# Redesigning an antibody Fv against a NIL domain, edit by edit

The target here was a NIL domain-containing protein from Bacteroidota, and the binder was an antibody Fv, one heavy and one light variable domain. All structures and all verdicts on binding below came from a structure prediction model, and nothing was tested at the bench.

Target sequence: MKLNLLSCDAQRPDRRAIANCIVAISSNISESLSNELTGILLEGDAVEIEIEDKDTASALRALRKLDIDYEIIE

Starting design, heavy then light: VH: EVKLEESGGGLVQPGGSMKLSCVASGFTGKLREMNWVRQSPEKGLEWVAEIIILVESAVTYYAESVKGRFTISSDKSKRSVYLQMNNLRAEDTGIYFCSLQLGKYDYWGQGTLVTVSS VL: QAVVTQESALTTSPGETVTLTCRSSTGAAVEDAEVNWVQEKPDHLFTGLIGGNTSRAPGVPARFSGSLIGDKAALTITGAQTDDEAIYFCALLYSKHIVFGGGTKLTVL

Computed backbone of the complex, before any changes:
């Protein structure tokens, strides 16, 4: 499944938690790349990630807990 | 405004089958994350099934109490989700709601009554 | 599966602050789930209040807030109103299943 991460709406985004979440849910994203993607997201730009279909529900739940706005790409 | 309409409930005998429908409207974007939840006096609110609608597939999950008997499905063109219920039991009696997850927010329909009785 | 426990009933007065709690009975902590809060009014009218543990749904009054306190989820109503009289459910959304609490009947006198 491909996700477009649009923004983090939290008042005080937890940068480390976001980067850890992206590593945990995504396919083949290193810690280094995840830190870069988190920086891009927090600057207000969208980032695209791919997640395993078997983990779809848990991934979406984790993103919502971090106040991340997303869309499922078709 | 987001609107969900359930339909297809009614009276059915034990061992029978029934198909519920849920039509979603009033939002921009595609129908992606839907749940069926039921309410009964004896068990309160009970989650039944989830569907996550992908481009060419779907991910589905079921409560243990309905696995093998119930099937959740969708029709993207009709913005609809269905619940096929087979081998119905008295314990399946309740009001069935669909709910739509739009990002962090969930929206509920008004429910459809399913009564399993001889 | 986990059993999710809520107070069966609470009574408050207009203007008071009341906190409803939600906990899991197993080692599967509330922190392993996403917490949603849903309000039920007559006749089976369900309204999503809180998603993502803390996020108010559009149109939900600011007096409703969701939080995690210790090993529990909490719904706080700051300045309760008479039309807040309802049944409140928490839902714990785990990786492959969802568990609802038994609901708290809130009376506002």
């Amino acid at each position: 499944m491909k996700l477009n991460l649009l923004s983090c709406d939290a008042q005080r985004p937890d940068r480390r938690a976001i980067a850890n979440c992206i590593v945990a849910i995504s396919s083949n994203i290193s810690e280094s790349l995840s830190n870069e993607l988190t920086g891009i997201l927090l600057e207000g730009d969208a980032v695209e990630i791919e997640i395993e279909d078997k983990d779809t529900a848990s991934a979406l739940r984790a993103l919502r807990k971090l106040d991340i706005d997303y869309e499922i790409i078709e | 405004e987001v609107k969900l309409e359930e339909s297809g409930g009614g009276l059915v005998q034990p061992g029978g089958s029934m198909k519920l429908s849920c039509v979603a409207s009033g939002f921009t974007g595609k129908l992606r994350e839907m749940n069926w939840v039921r309410q009964s006096p004896e068990k309160g609110l009970e989650w039944v099934a989830e569907i996550i609608i992908l481009v060419e597939s779907a991910v589905t999950y079921y409560a243990e109490s309905v696995k093998g008997r119930f099937t959740i499905s969708s029709d993207k063109s009709k913005r609809s989700v269905y619940l096929q219920m087979n081998n119905l039991r008295a314990e399946d009696t309740g009001i069935y709601f669909c709910s739509l997850q739009l990002g962090k927010y969930d929206y509920w329909g008004q429910g459809t009554l399913v009564t399993v009785s001889s | 599966q986990a059993v999710v426990t809520q107070e069966s009933a609470l009574t408050t007065s207009p203007g008071e602050t009341v906190t409803l709690t939600c906990r899991s009975s197993t080692g599967a902590a509330v922190e392993d789930a996403e917490v949603n809060w849903v309000q039920e009014k007559p006749d089976h009218l369900f309204t999503g209040l809180i998603g993502g543990n803390t996020s108010r749904a559009p149109g939900v009054p600011a007096r409703f807030s969701g939080s995690l306190i210790g090993d529990k989820a909490a719904l706080t109503i700051t300045g309760a109103q008479t039309d807040d009289e309802a049944i409140y459910f928490c839902a714990l959304l785990y990786s492959k299943h969802i568990v609802f609490g038994g609901g708290t009947k809130l009376t506002v006198l």

Numbering simply runs along each chain as shown, so it won't match the usual antibody schemes.

In the computed starting pose, the Fv sat mainly on a target helix carrying T56, A57, R61, R64 and K65, and reached nearby strands and loops. That helix is rich in positive charge, and the binder met it with acids: heavy E33 and light E34 both formed salt bridges with target R64, and heavy E50 formed one with target R61. Heavy K104 had the opposite job, pairing with target D9 and D67. Around these, heavy I52 packed against target T56 and A57, heavy L54 against M1 and D53, and heavy R32 against I72. The light chain added backbone hydrogen bonds from E31 to target K65 and from Y94 to target R61.

Each mutant below was made from the working design, meaning the best one so far, and was compared with it.

## Heavy chain, E to Y at position 33

Were the binder to take on E to Y at position 33 of the heavy chain, the predicted result would be a large loss of binding. E33 sits in CDR-H1, where its side chain formed a salt bridge with target R64. The mutant gave no pose the model trusted, so there were no new contacts to read. A likely reason is that tyrosine, though polar at its tip, has no negative charge to offer that arginine. The working design stayed as it was.

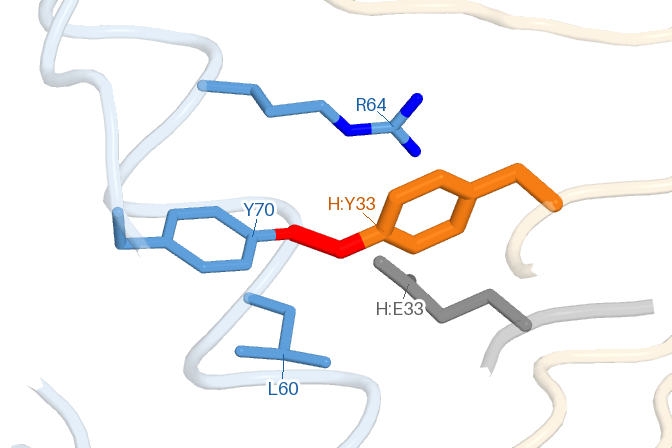
Close-up of heavy E33Y, with the old side chain in gray, the new one in orange and target residues L60, R64 and Y70 in blue. Here and below, any dashes link polar atoms that lie close in one sampled model; some don't hold up in repeat predictions, and the text doesn't count them.

## Heavy chain, E to P at position 33

With E to P at position 33 of the heavy chain in place, the binder appears to underperform the working design by a wide margin, again as a prediction. The edit hit the same CDR-H1 glutamate and so the same salt bridge to target R64. Proline is small, uncharged and rigid, and the model could not place the mutant with confidence. The missing negative charge probably mattered here too, since a bulky aromatic and a compact proline fared equally badly. The edit was dropped.

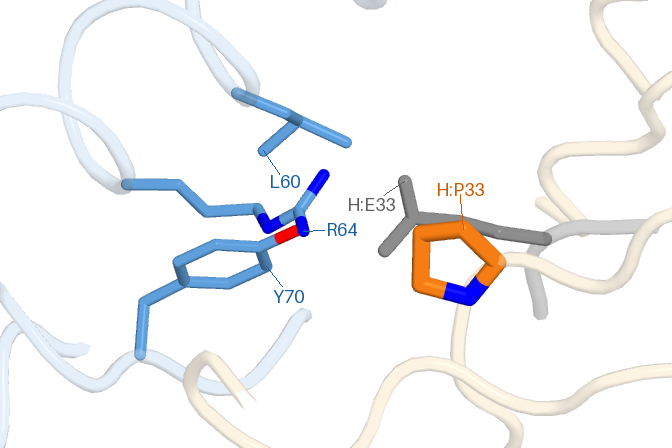
Close-up of heavy E33P, with target residues L60, R64 and Y70 drawn.

## Heavy chain, S to Y at 57 and G to P at 103, with light chain, L to M at 93

Our calculations indicated that this trio, S to Y at heavy position 57, G to P at heavy 103 and L to M at light 93, strongly disfavored complex formation with the target. In the working design, heavy S57 in CDR-H2 only brushed target D53, and heavy G103 in CDR-H3 only grazed target R64 and Y70. Light L93 in CDR-L3 did more, packing against R61. No reliable pose came back for the mutant. Tyrosine and proline are both bulkier than what they replaced, so crowding is a fair guess, but the three edits can't be separated. None was kept.

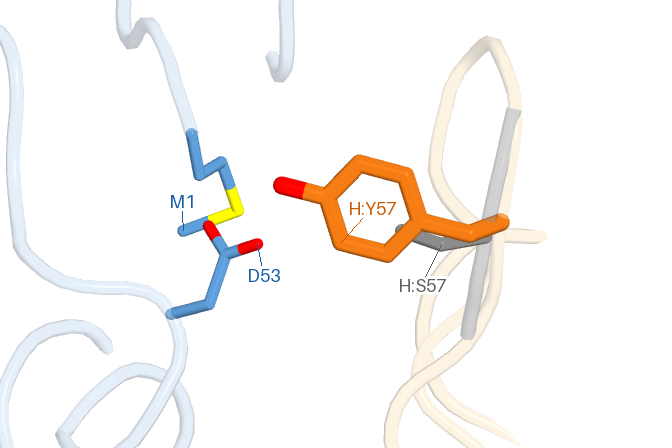
Close-up of heavy S57Y, the variant laid onto the earlier design's pose, with target residues M1 and D53 drawn.

## Heavy chain, E to F at 33, with light chain, G to F at 52 and I to A at 98

For the binder in complex with the target, the variant carrying E to F at heavy position 33, G to F at light 52 and I to A at light 98 is predicted to be a strongly affinity-reducing change. Heavy E33 still held its salt bridge to target R64 beforehand. Light G52, in CDR-L2, lay lightly against R64 and K65, and light I98, in CDR-L3, touched R61 only in passing. The mutant's pose was too uncertain to interpret. Phenylalanine at 33 again removes the acid, which fits the two earlier mutants there, though the light-chain edits may have added to the damage. The working design was unchanged.

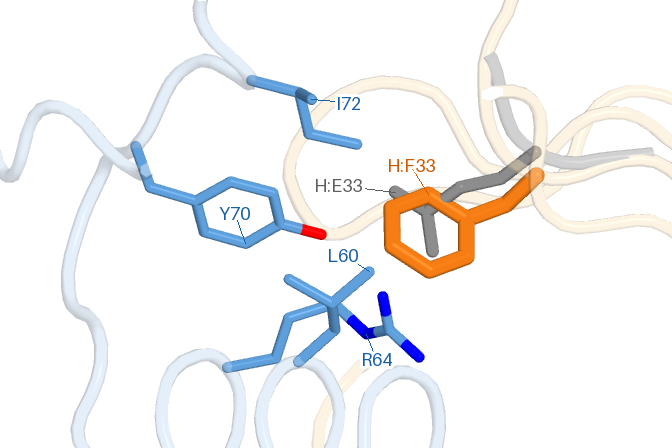
Close-up of heavy E33F, the variant laid onto the earlier design's pose, with target residues L60, R64, Y70 and I72 drawn.

## Heavy chain, K to Y at 104, with light chain, E to Q at 34 and S to L at 95

Given K to Y at heavy position 104, E to Q at light 34 and S to L at light 95, the model would expect binding that is greatly diminished. Two of these residues were central. Heavy K104 in CDR-H3 bridged target D9 and D67, and light E34 in CDR-L1 paired with R64 while packing along R61, R64 and K65. Light S95 in CDR-L3 merely skimmed A57 and S58. The model settled on no dependable pose. Both charged residues became neutral, a plausible cause of the loss, but the mutant doesn't show which edit cost most. All three were set aside.

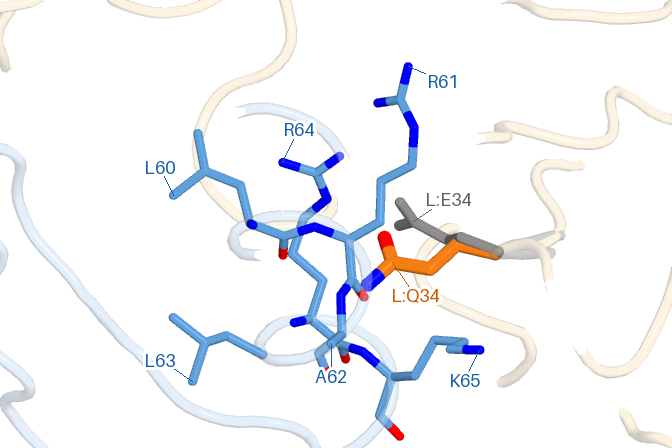
Close-up of light E34Q, the variant laid onto the earlier design's pose, with target residues L60, R61, A62, L63, R64 and K65 drawn.

## Heavy chain, K to Y at 30, with light chain, E to T at 31 and N to Y at 53

Were the binder to take on K to Y at heavy position 30, E to T at light 31 and N to Y at light 53, the predicted result would be a large loss of binding. Heavy K30 in CDR-H1 made no lasting contact with the target. The two light-chain residues both met target K65, E31 through a backbone hydrogen bond and N53 by packing. The mutant had no trustworthy pose. Disturbing two neighbors of K65 at once may have been the problem, but this mutant can't say so for certain. The working design carried on without these edits.

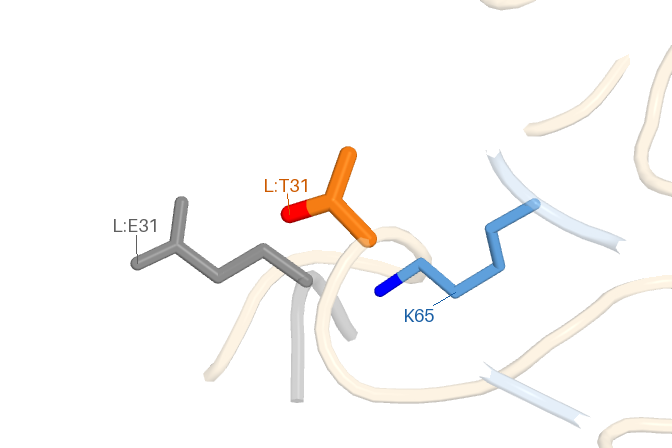
Close-up of light E31T, with target residue K65 drawn.

## Light chain, S to E at position 95

With S to E at position 95 of the light chain in place, the binder appears to underperform the working design, by a plain margin in the predictions. The serine lightly touched target A57 and S58. The mutant produced no confident placement, so what the glutamate would contact is unknown. Target R61 is nearby, and an acid might have looked attractive for that reason, yet the longer side chain may simply not have fit. The serine stayed.

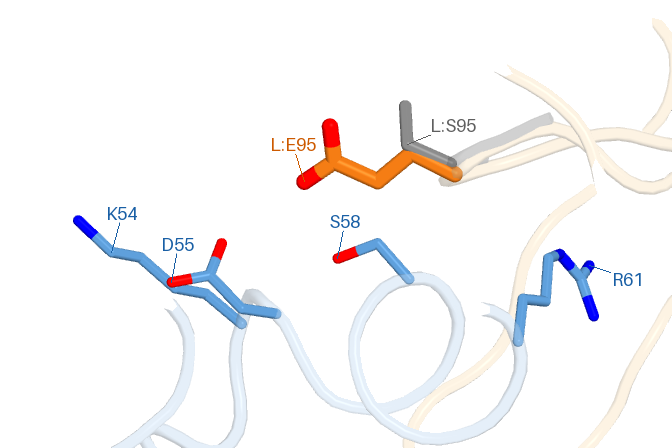
Close-up of light S95E, the variant laid onto the earlier design's pose, with target residues K54, D55, S58 and R61 drawn.

## Light chain, A to T at position 28

Our calculations indicated that A to T at position 28 of the light chain favored complex formation with the target. This CDR-L1 residue had no lasting target contact before or after the edit. The one listed change was a loss, the backbone hydrogen bond from light E31 to target K65. The contacts therefore don't explain the gain. The edit was carried forward, and T28 became part of the working design.

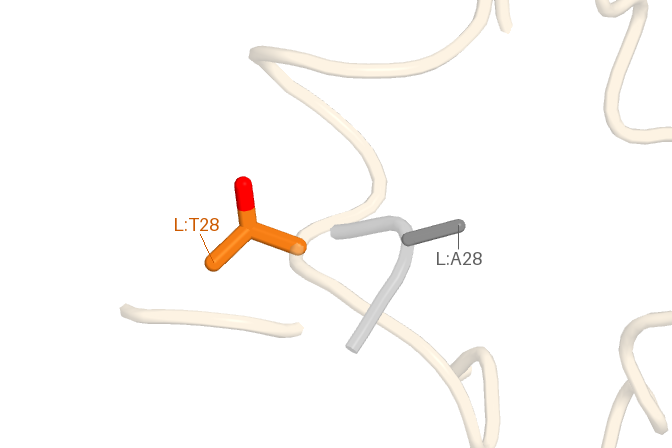
Close-up of light A28T, the old binder laid onto the new pose, with no target residue close enough to be drawn.

## Light chain, E to T at position 31

For the binder in complex with the target, E to T at position 31 of the light chain is predicted to be a strongly affinity-reducing change. In this working design, E31 only grazed target K65. The mutant gave no pose worth reading. Threonine lacks the negative charge that could favor a nearby lysine, which may be part of the answer, though so slight a contact hardly accounts for so large a drop. Glutamate was retained.

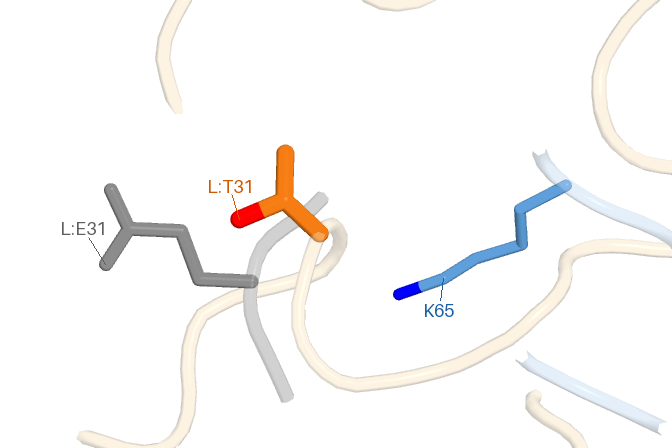
Close-up of light E31T, the variant laid onto the earlier design's pose, with target residue K65 drawn.

## Heavy chain, K to P at position 30

Given K to P at position 30 of the heavy chain, the model would expect binding that is improved. Neither the lysine nor the proline made a lasting contact with the target, and no other contact change was listed, so the interface offers no direct explanation. P30 joined T28 in the working design.

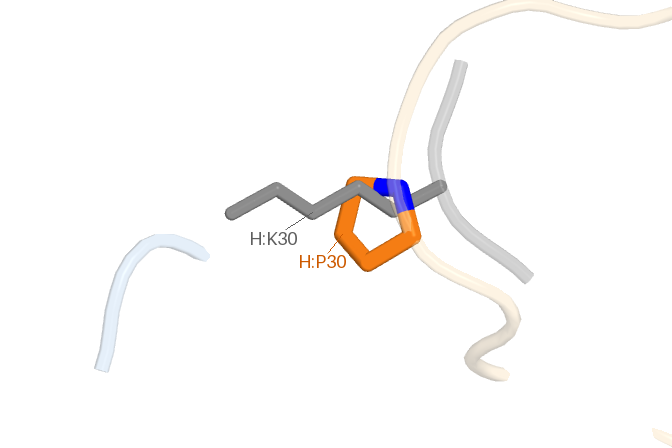
Close-up of heavy K30P, with no target residue close enough to be drawn.

## Light chain, S to I at position 95

Were the binder to take on S to I at position 95 of the light chain, the predicted result would be a large loss of binding. The serine rested lightly against target A57, S58 and R61, and the isoleucine mutant had no confident pose. Leucine, in company, and glutamate, alone, had also fared badly here. All three are larger than serine, so limited room is the simplest inference. The serine stayed again.

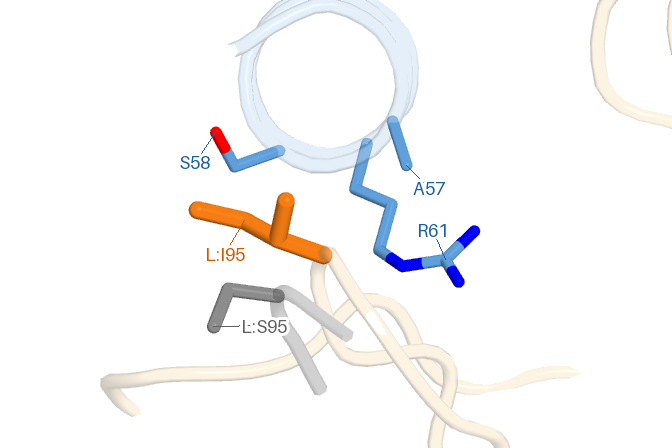
Close-up of light S95I, the variant laid onto the earlier design's pose, with target residues A57, S58 and R61 drawn.

## Light chain, E to T at 31, K to E at 96 and H to N at 97

With E to T at position 31, K to E at 96 and H to N at 97 of the light chain in place, the binder appears to outbind the working design, by a plain predicted margin. E31's backbone hydrogen bond to target K65 gave way to a light touch from T31. Residue 96 had no lasting target contact either way, and residue 97 only brushed R61 throughout. Elsewhere, heavy L54 gained packing on target I72. Turning a lysine into a glutamate may suit a target face full of arginine and lysine, but no mutant isolated that edit. All three were carried forward.

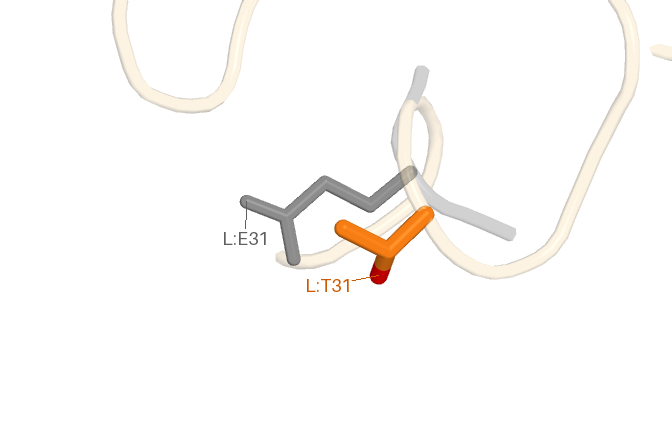
Close-up of light E31T, with no target residue close enough to be drawn.

## Light chain, E to T at position 34

Our calculations indicated that E to T at position 34 of the light chain strongly disfavored complex formation with the target. The glutamate had bridged target R64 and packed along R61, R64 and K65. The shorter, uncharged threonine kept only a side-chain hydrogen bond to the backbone of R61, and heavy L54 lost its packing on I72. Losing the charge pair is the likeliest reason. E34 remained.

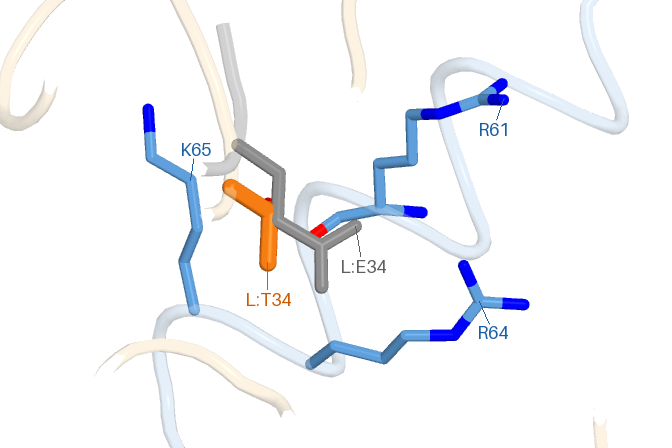
Close-up of light E34T, with target residues R61, R64 and K65 drawn.

## Light chain, V to A at position 30

For the binder in complex with the target, V to A at position 30 of the light chain is predicted to be an affinity-reducing change, of plain size. V30 only grazed target K65, while A30 made a backbone hydrogen bond to it. Against that gain, heavy L54 lost its packing on I72, which may have contributed. The valine was kept.

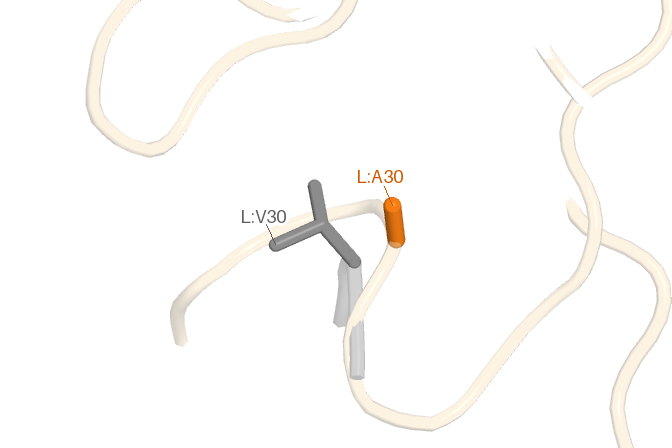
Close-up of light V30A, with no target residue close enough to be drawn.

## Heavy chain, Y to F at position 105

Given Y to F at position 105 of the heavy chain, the model would expect binding that is essentially unaltered. This CDR-H3 residue had no lasting target contact in either form. The salt bridge from neighboring heavy K104 to target D9 did disappear, yet the prediction barely moved, and the contacts don't say why. With no gain to bank, the tyrosine stayed.

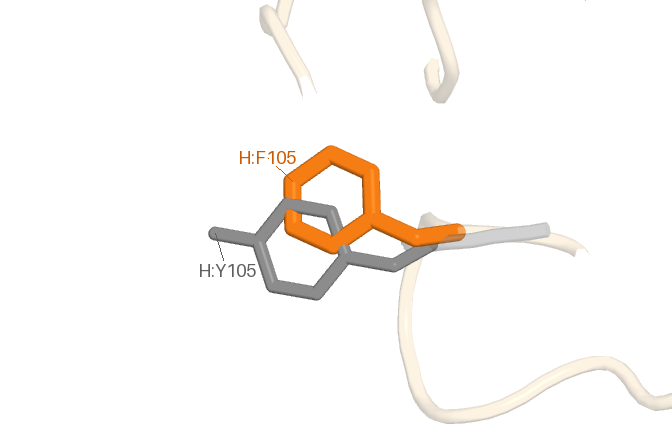
Close-up of heavy Y105F, with no target residue close enough to be drawn.

## Light chain, A to P at 33, G to R at 52 and Y to N at 94

Were the binder to take on A to P at position 33, G to R at 52 and Y to N at 94 of the light chain, the predicted result would be a large loss of binding. A33 and Y94 had made backbone hydrogen bonds to target K65 and R61 respectively, and G52 lay lightly against R64 and K65. The mutant's pose was not reliable. Arginine at 52 would put positive charge beside positive charge, a plausible contributor, but the edits were never separated. None was adopted.

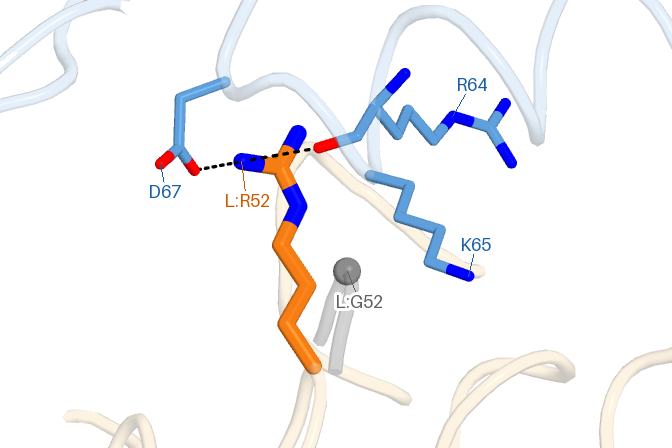
Close-up of light G52R, with target residues R64, K65 and D67 drawn.

## The final design

The overall best was the working design carrying T28, T31, E96 and N97 in the light chain and P30 in the heavy chain. It was predicted to bind far better than the starting design.

Final design, heavy then light: VH: EVKLEESGGGLVQPGGSMKLSCVASGFTGPLREMNWVRQSPEKGLEWVAEIIILVESAVTYYAESVKGRFTISSDKSKRSVYLQMNNLRAEDTGIYFCSLQLGKYDYWGQGTLVTVSS VL: QAVVTQESALTTSPGETVTLTCRSSTGTAVTDAEVNWVQEKPDHLFTGLIGGNTSRAPGVPARFSGSLIGDKAALTITGAQTDDEAIYFCALLYSENIVFGGGTKLTVL

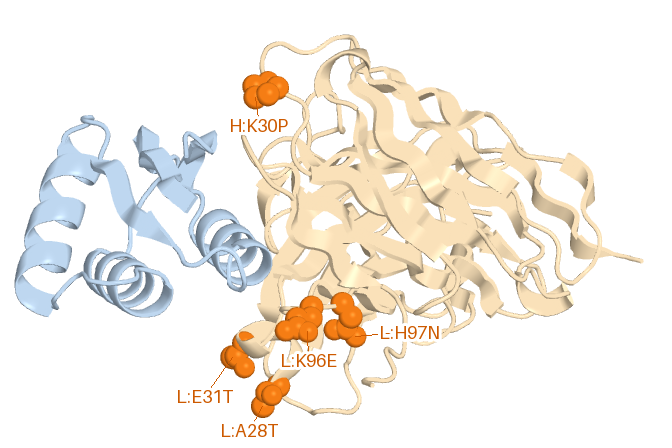
The whole final complex, with the target in pale blue, the binder in pale orange and the side chains that differ from the start as orange spheres.

## What this target wants from a binder

The predictions favor acids against the target's basic helix. Heavy E33 is the clearest case: tyrosine and proline each failed there alone, and phenylalanine failed in company. Light E34 is similar, with threonine failing alone and glutamine in company. Heavy E50 pairs with target R61 and looks worth keeping, though it was never varied. On the other side, heavy K104 suits the acidic D9 and D67, but its only replacement came with other edits.

Between the charges, heavy I52 and L54 supply greasy packing, on T56 and A57 and on M1 and I72. Light position 95 favors a small residue, since every larger one tried there lost. Light G52 is probably best left small too, though both of its replacements were tested alongside other edits.

Light position 31 calls for caution: threonine failed alone but was part of a trio that improved the prediction in a later background. The gains at light 28 and heavy 30 came without direct contact, so residues at the rim deserve testing even when the pose gives no reason to expect much.